User: An arginine on a target loop meets this minibinder through a hydrogen bond, a salt bridge and a tyrosine ring. The target is the YcgL domain-containing protein GP2143_07219 from Gammaproteobacteria, and the binder has 64 residues.

Target sequence: MKRICTIYRSPKREGMYLYVDKAEDLSRVPAPLLQTFGKPEHAMVLVLSPDRELARVDVIRVLAEVEEKGFFLQMPPRQDGYNRDLHEKNSKISLR

Starting binder: MLSEEMVKKAEVFFAIPLIKDEETLNELVDEFIEMNGLSEKYRPQLRRIARREWEKYKREYLGQ

The two are predicted to dock like this:
Amino acid sequence: MKRICTIYRSPKREGMYLYVDKAEDLSRVPAPLLQTFGKPEHAMVLVLSPDRELARVDVIRVLAEVEEKGFFLQMPPRQDGYNRDLHEKNSKISLR
Amino acid sequence: MLSEEMVKKAEVFFAIPLIKDEETLNELVDEFIEMNGLSEKYRPQLRRIARREWEKYKREYLGQ
């Protein structure tokens, strides 16, 4: 199965990407997520399929989450300081 | 030289698909050029950007 996805870049968090179905776009993305992610910057449209390998995430998981939730949020590569900063912001959003 | 905006797009594009070898790298560069209607004169710069993203991945994946 193939799916046409739009990928957005976060202006607030380098290395953070948001994948959505091209047709649904951002319609199923929670508002609190967008507060953390920032104003989505359109990066590309990419056709994803089970055969297209991704560097840092399983494409099967991406396709499943986009179908089920309407989005997939790719976190930046793990680093101690960077991960702590991101975790702190997510905790504030979670407390809402 | 590519614009700052186009460099940022290239960095995202080369960070997401898996680059396994030079053939894959070149195929992705071809795809990016076609997608954005870019002149072939930018190919050397795009290859450098793709190689940088591939090296980042190898560090993260291989611990090198």
């Amino acid at each position: 199965m193939k799916r046409i996805c739009t990928i957005y870049r976060s202006p607030k968090r380098e290395g953070m990407y948001l994948y959505v179905d091209k047709a649904e776009d951002l319609s199923r993305v929670p508002a609190p997520l967008l507060q953390t992610f920032g104003k989505p910057e359109h990066a590309m449209v990419l056709v994803l399929s089970p055969d297209r390998e991704l560097a840092r995430v399983d494409v099967i998981r991406v396709l499943a989450e986009v179908e089920e939730k309407g989005f997939f949020l790719q976190m930046p590569p793990r680093q101690d300081g960077y991960n702590r900063d991101l975790h702190e912001k997510n905790s504030k959003i979670s407390l809402r | 030289m590519l614009s700052e905006e186009m460099v940022k797009k290239a960095e995202v594009f080369f960070a997401i698909p898996l680059i396994k070898d030079e053939e894959t790298l070149n195929e992705l560069v071809d795809e990016f050029i076609e997608m954005n209607g870019l002149s072939e004169k930018y190919r050397p710069q795009l290859r450098r950007i793709a190689r940088r993203e591939w090296e980042k991945y190898k560090r993260e994946y291989l611990g090198q």

How do they fit together?

Expert: All the structures here are predictions, and every shift in binding is a computational model's judgement of them, not a measurement.

That arginine is the target's Arg56, met by the binder's Ala15 backbone, Glu60 and Tyr57. On the binder's first helix, Val12, Phe13 and Ile16 cover target strands bearing Tyr17 and Met44. Binder Ile16 and Leu18 form backbone hydrogen bonds with target Ala55 and Glu53, while binder Lys20 and Glu31 form salt bridges with target Glu53 and Arg52. Each variant is compared with the reference, meaning the best design so far.

User: What do A15S and L18K do together?

Expert: The modelled interaction gets stronger, and both changes enter the reference. On the first helix, Ser15 only grazes target Tyr17 and Ala55, without alanine's backbone bond to Arg56. In the following loop, Lys18 keeps leucine's backbone bond to target Glu53 and its packing on Glu53, Leu54 and Ala55. Elsewhere, binder Ile16 trades target Ile7 for Met44, and binder Val12 loses target Ala43 and Met44. Lysine may suit the acidic Glu53, but neither change can be credited alone.

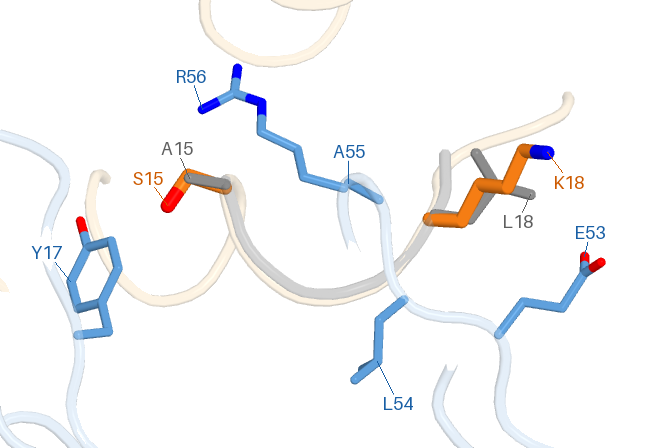
A15S and L18K beside target Tyr17, Glu53, Leu54, Ala55 and Arg56, with old side chains gray, new ones orange and target residues blue. These views use one predicted model apiece and draw its polar contacts as dashes; the text follows the consensus of the predictions, so the two can differ.

User: What about E11R with P44G?

Expert: Predicted affinity is far lower. Neither Glu11 on the binder's first helix nor Pro44 on its third has a steady target contact, yet the variant cannot be placed reliably on the target. The contacts don't explain this.

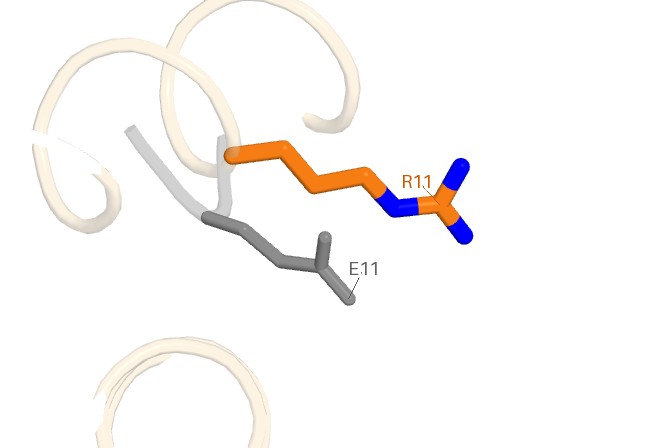
The E11R change, with no target residue near enough to draw.

User: And K18Y with Y57F?

Expert: This pair makes the modelled interaction much weaker. In the reference, Lys18 lies along target Glu53 to Ala55, and Tyr57 on the binder's third helix rests on that same alanine. The variant has no dependable binding arrangement. Replacing a flexible cation with a ring could be responsible, as could removing the hydroxyl of Tyr57.

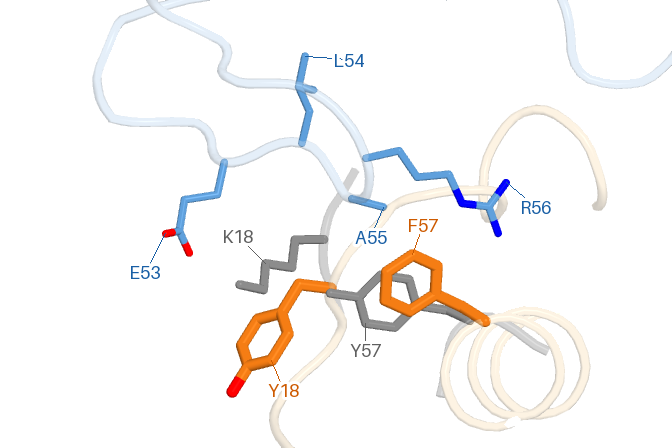
K18Y and Y57F laid onto the earlier pose, with target Glu53, Leu54, Ala55 and Arg56.

User: How does E11R fare alone?

Expert: Predicted affinity drops sharply. Like the glutamate, Arg11 makes no lasting target contact. Binder Ile16 regains target Ile7 and binder Lys18 loses target Ala55, small shifts for so large an effect. The charge reversal may be unfavorable near an arginine-rich site.

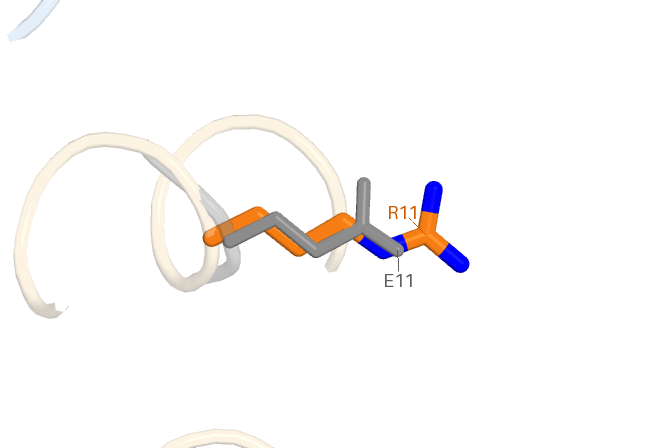
E11R alone, with no target residue within drawing range.

User: What happens with V12Y?

Expert: The modelled interaction gets far weaker. Val12 on the binder's first helix sits against target Tyr17, and with tyrosine in its place the complex becomes uncertain. The space over these target strands probably suits a compact hydrophobic group better than a long aromatic one.

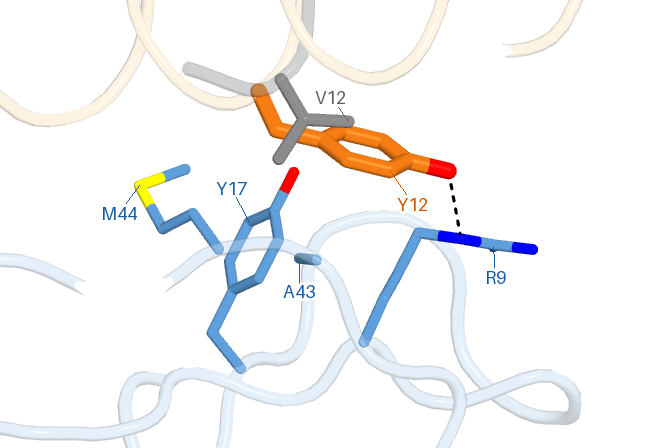
V12Y with target Arg9, Tyr17, Ala43 and Met44.

User: What does M1S do?

Expert: Predicted affinity is higher, so M1S joins A15S and L18K in the reference. Neither methionine nor serine at the binder's amino terminus touches the target consistently, so the contacts offer no reason for the gain.

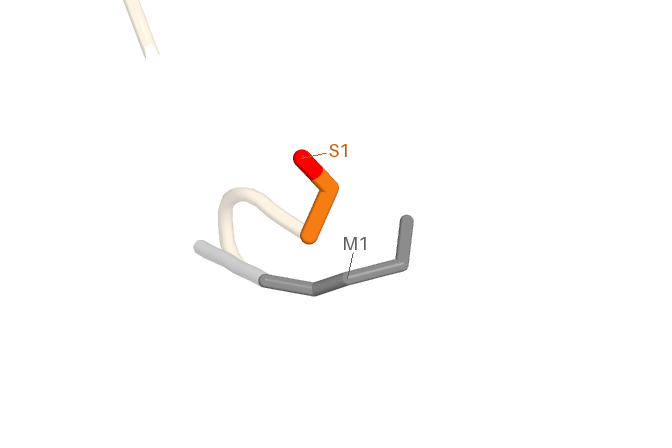
M1S, with no target residue close enough to show.

User: And E11R on this reference?

Expert: It again leaves the modelled interaction much weaker. Binder Glu11 still has no regular partner on the target, and the arginine variant finds no reliable placement. Every variant carrying E11R fares badly, which is consistent with an indirect effect of charge.

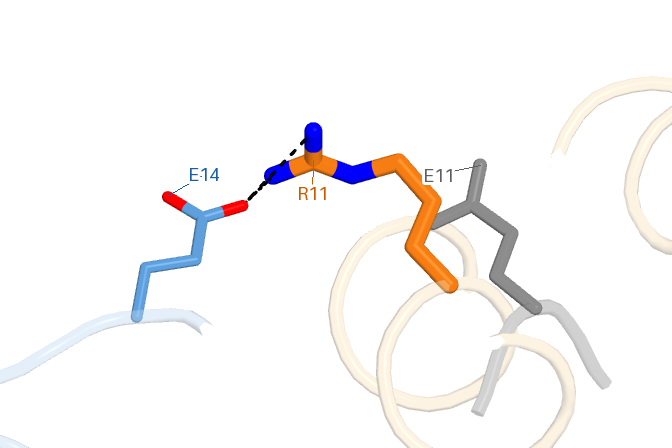
E11R with target Glu14.

User: What about R59Q?

Expert: Predicted affinity is about the same, and the reference keeps Arg59. Neither side chain at this third-helix position engages the target steadily, which may be why losing the charge matters little.

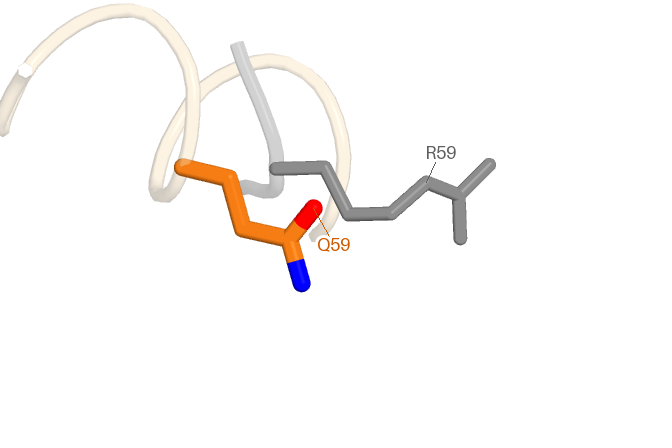
R59Q, with no target residue near enough to appear.

User: What if K18L restores the original leucine?

Expert: The modelled interaction weakens greatly. Binder Lys18 has a backbone bond to target Glu53 and packs along that loop, whereas the leucine variant gives no trustworthy complex. Leucine makes those same contacts in the starting design, so lysine's advantage may lie in its charge or its tolerance of solvent. This variant isolates the value of Lys18, at least alongside binder Ser1 and Ser15.

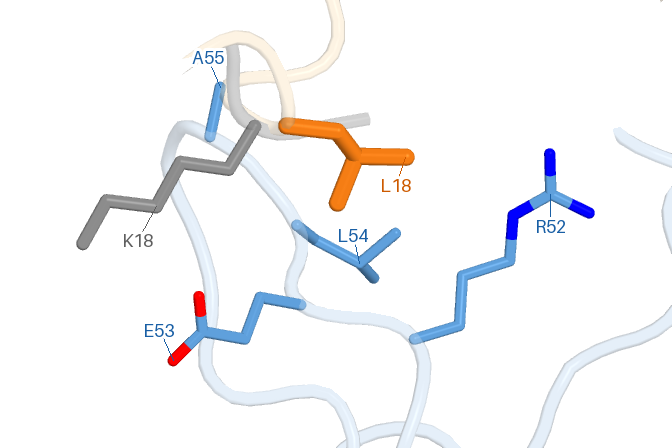
K18L laid onto the earlier pose, with target Arg52, Glu53, Leu54 and Ala55.

User: How does E31P do?

Expert: Predicted affinity is much lower. Glu31 on the binder's second helix forms a salt bridge with target Arg52. With Pro31, the binder sits differently and the proline lies against target Met75. Proline removes the charge and lacks the amide hydrogen a helix needs, and either could contribute.

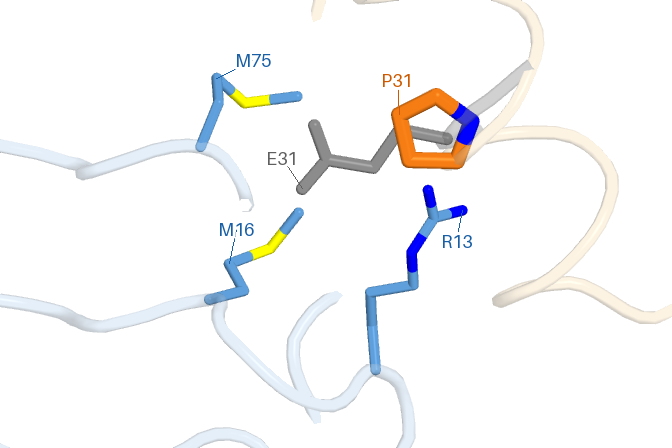
E31P with the old binder laid onto the new pose, beside target Arg13, Met16 and Met75.

User: And E31Q?

Expert: Here too the modelled interaction is far weaker. The salt bridge to target Arg52 is no longer possible, and no clear binding mode emerges. Glutamine is close to glutamate in size and comfortable in helices, which points to the negative charge as the feature that matters.

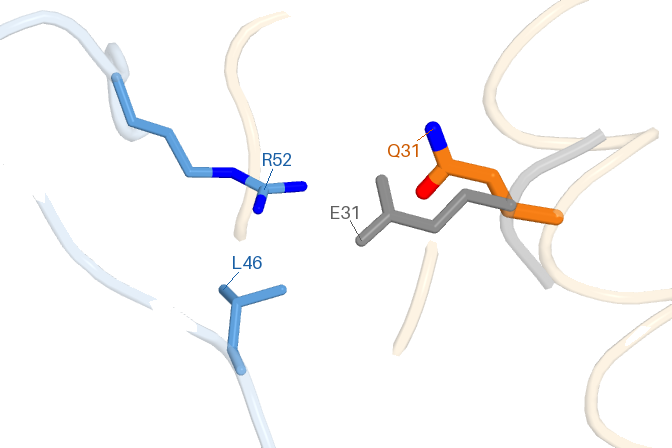
E31Q with target Leu46 and Arg52.

User: What do K18I and E31D give together?

Expert: They give far lower predicted affinity. The reference holds target Glu53 to Ala55 through Lys18, and target Arg52 through Glu31, but the variant's position is unresolved. Isoleucine is branched and uncharged, while aspartate keeps its charge with less reach. Their effects can't be separated, so aspartate isn't shown to be too short.

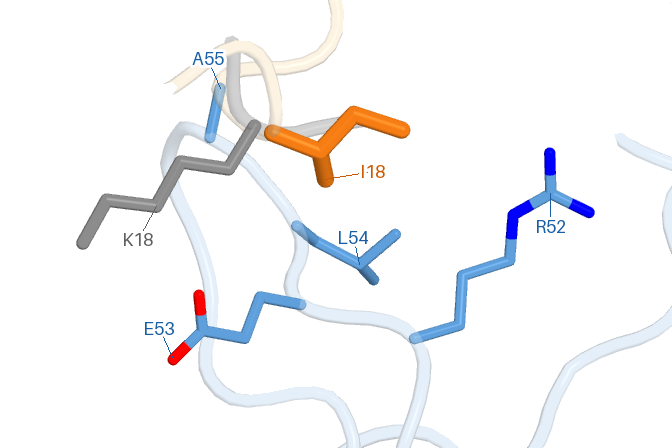
K18I laid onto the earlier pose, with target Arg52, Glu53, Leu54 and Ala55.

User: What about I16V?

Expert: The modelled interaction gets weaker. Ile16, at the end of the binder's first helix, presses against target Tyr17 and Met44. Valine keeps the backbone bond to target Ala55 but loses that packing, and binder Tyr61 also comes away from target Arg56. Being one carbon smaller, valine probably underfills this hydrophobic patch.

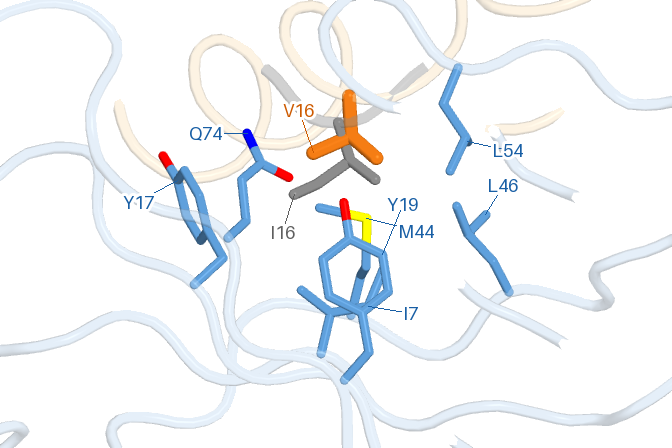
I16V with target Ile7, Tyr17, Tyr19, Met44, Leu46, Leu54 and Gln74.

User: And I16E with K56E?

Expert: Predicted affinity falls steeply, and the binder has no convincing placement. In the reference, Ile16 covers target Tyr17 and Met44, while Lys56 on the binder's third helix only brushes target Arg56. Putting a carboxylate into a hydrophobic patch is a plausible cost, though the charge reversal at position 56 may also count.

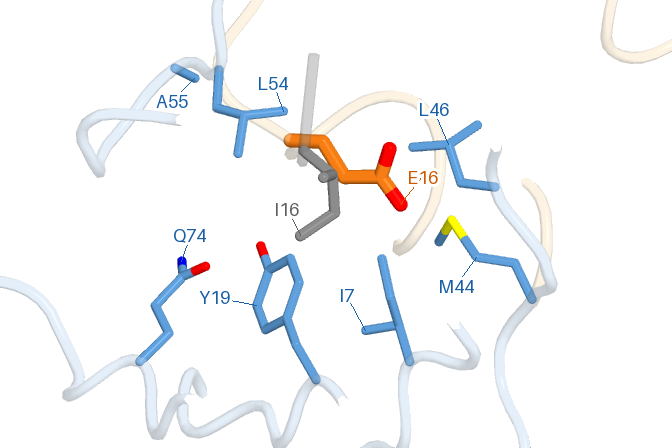
I16E laid onto the earlier pose, with target Ile7, Tyr19, Met44, Leu46, Leu54, Ala55 and Gln74.

User: What does S15F do?

Expert: The modelled interaction becomes much weaker. In the current reference, Ser15 has a backbone hydrogen bond to target Arg56. Phenylalanine keeps it and adds packing on target Tyr17, Arg56 and Pro77, so lost contacts don't account for the result. The ring may crowd the site or shield the arginine from water.

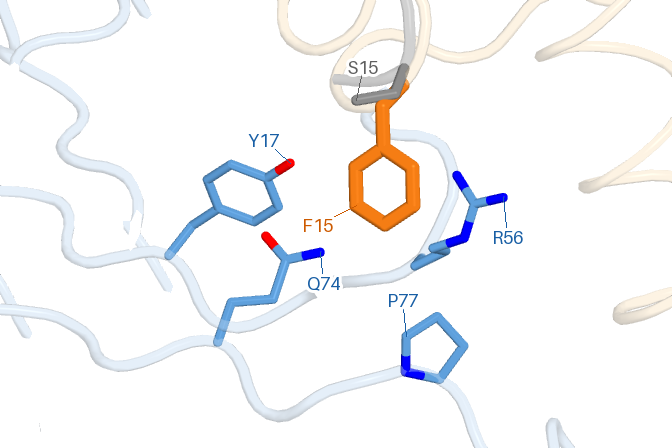
S15F with target Tyr17, Arg56, Gln74 and Pro77.

User: How about L28F with L62I?

Expert: Predicted affinity is far lower. On the binder's second helix, Leu28 and Phe28 both just skim target Arg52, and position 62 on the third has no steady target contact either way. The interface gives no explanation, although packing within the binder might be disturbed.

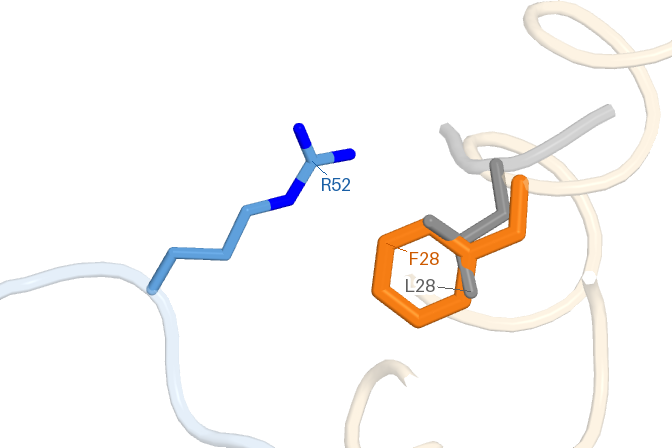
L28F with target Arg52.

User: What happens with K20L?

Expert: A much weaker modelled interaction results. Lys20 in the binder's loop forms a salt bridge with target Glu53, which leucine cannot do, and the variant has no well-defined place on the target. Losing that charge pair is the likeliest cause.

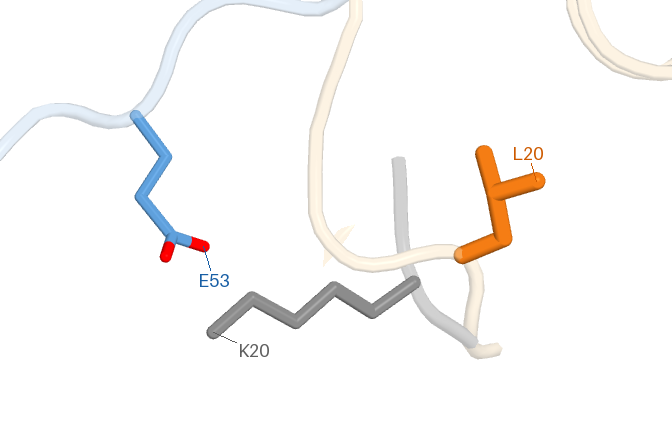
K20L laid onto the earlier pose, with target Glu53.

User: And P17N?

Expert: The modelled interaction gets far stronger, and this variant becomes the reference. Pro17 in the binder's loop makes only glancing contact with target Arg52 through Ala55, whereas Asn17 hydrogen-bonds to Arg52. Binder Lys9 also gains hydrogen bonds to the backbone of target His42 and Ala43 and packs against Ala43, while binder Lys18 loses its packing on target Leu54. Asparagine offers arginine a polar partner, and removing the rigid proline may let the first helix settle better.

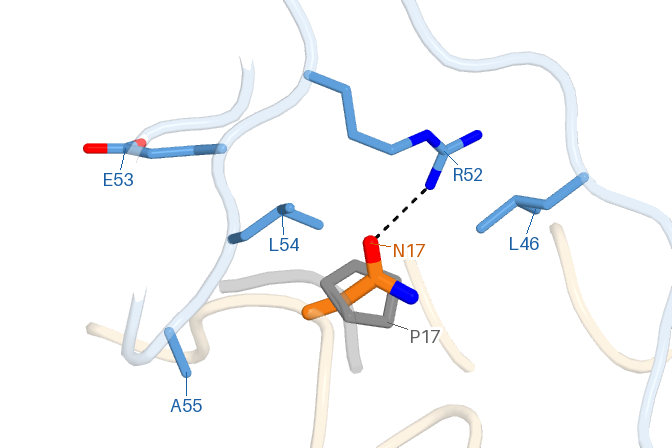
P17N with target Leu46, Arg52, Glu53, Leu54 and Ala55.

User: Which design is best overall?

Expert: It is the one carrying M1S, A15S, P17N and L18K. Its predicted affinity is far higher than the starting binder's, and its interface is modelled with confidence.

Final binder: SLSEEMVKKAEVFFSINKIKDEETLNELVDEFIEMNGLSEKYRPQLRRIARREWEKYKREYLGQ

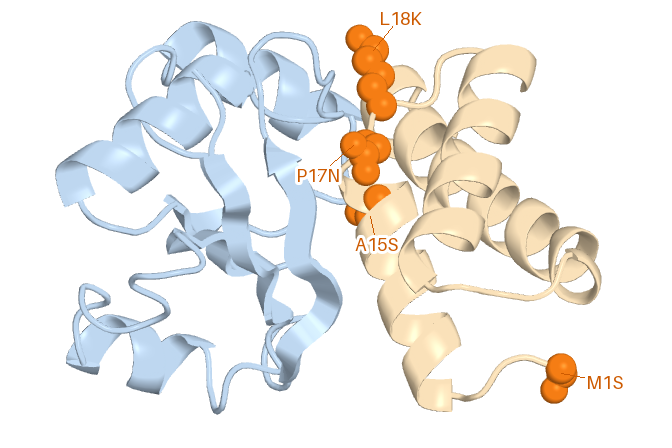
The whole final complex, with the target pale blue, the binder pale orange and side chains that differ from the start as orange spheres.

User: What does this target want from a binder?

Expert: The predictions favor matching the charges on the target's Arg52 to Arg56 loop. Target Arg52 takes an acid at binder position 31 and a hydrogen-bonding asparagine at 17. Target Glu53 takes a salt bridge from binder Lys20 and a backbone bond from position 18, where lysine is preferred. In the final design, target Arg56 hydrogen-bonds with binder Ser15, lies against Tyr57 and pairs with Glu60, though no variant isolates those last two.

Over the target strands around Tyr17 and Met44, the predictions favor hydrophobic side chains of fitting size: a compact valine at binder position 12, and isoleucine over valine at 16. They disfavor large rings at binder positions 12 and 15, removal of the charges at 18, 20 or 31, and arginine at 11.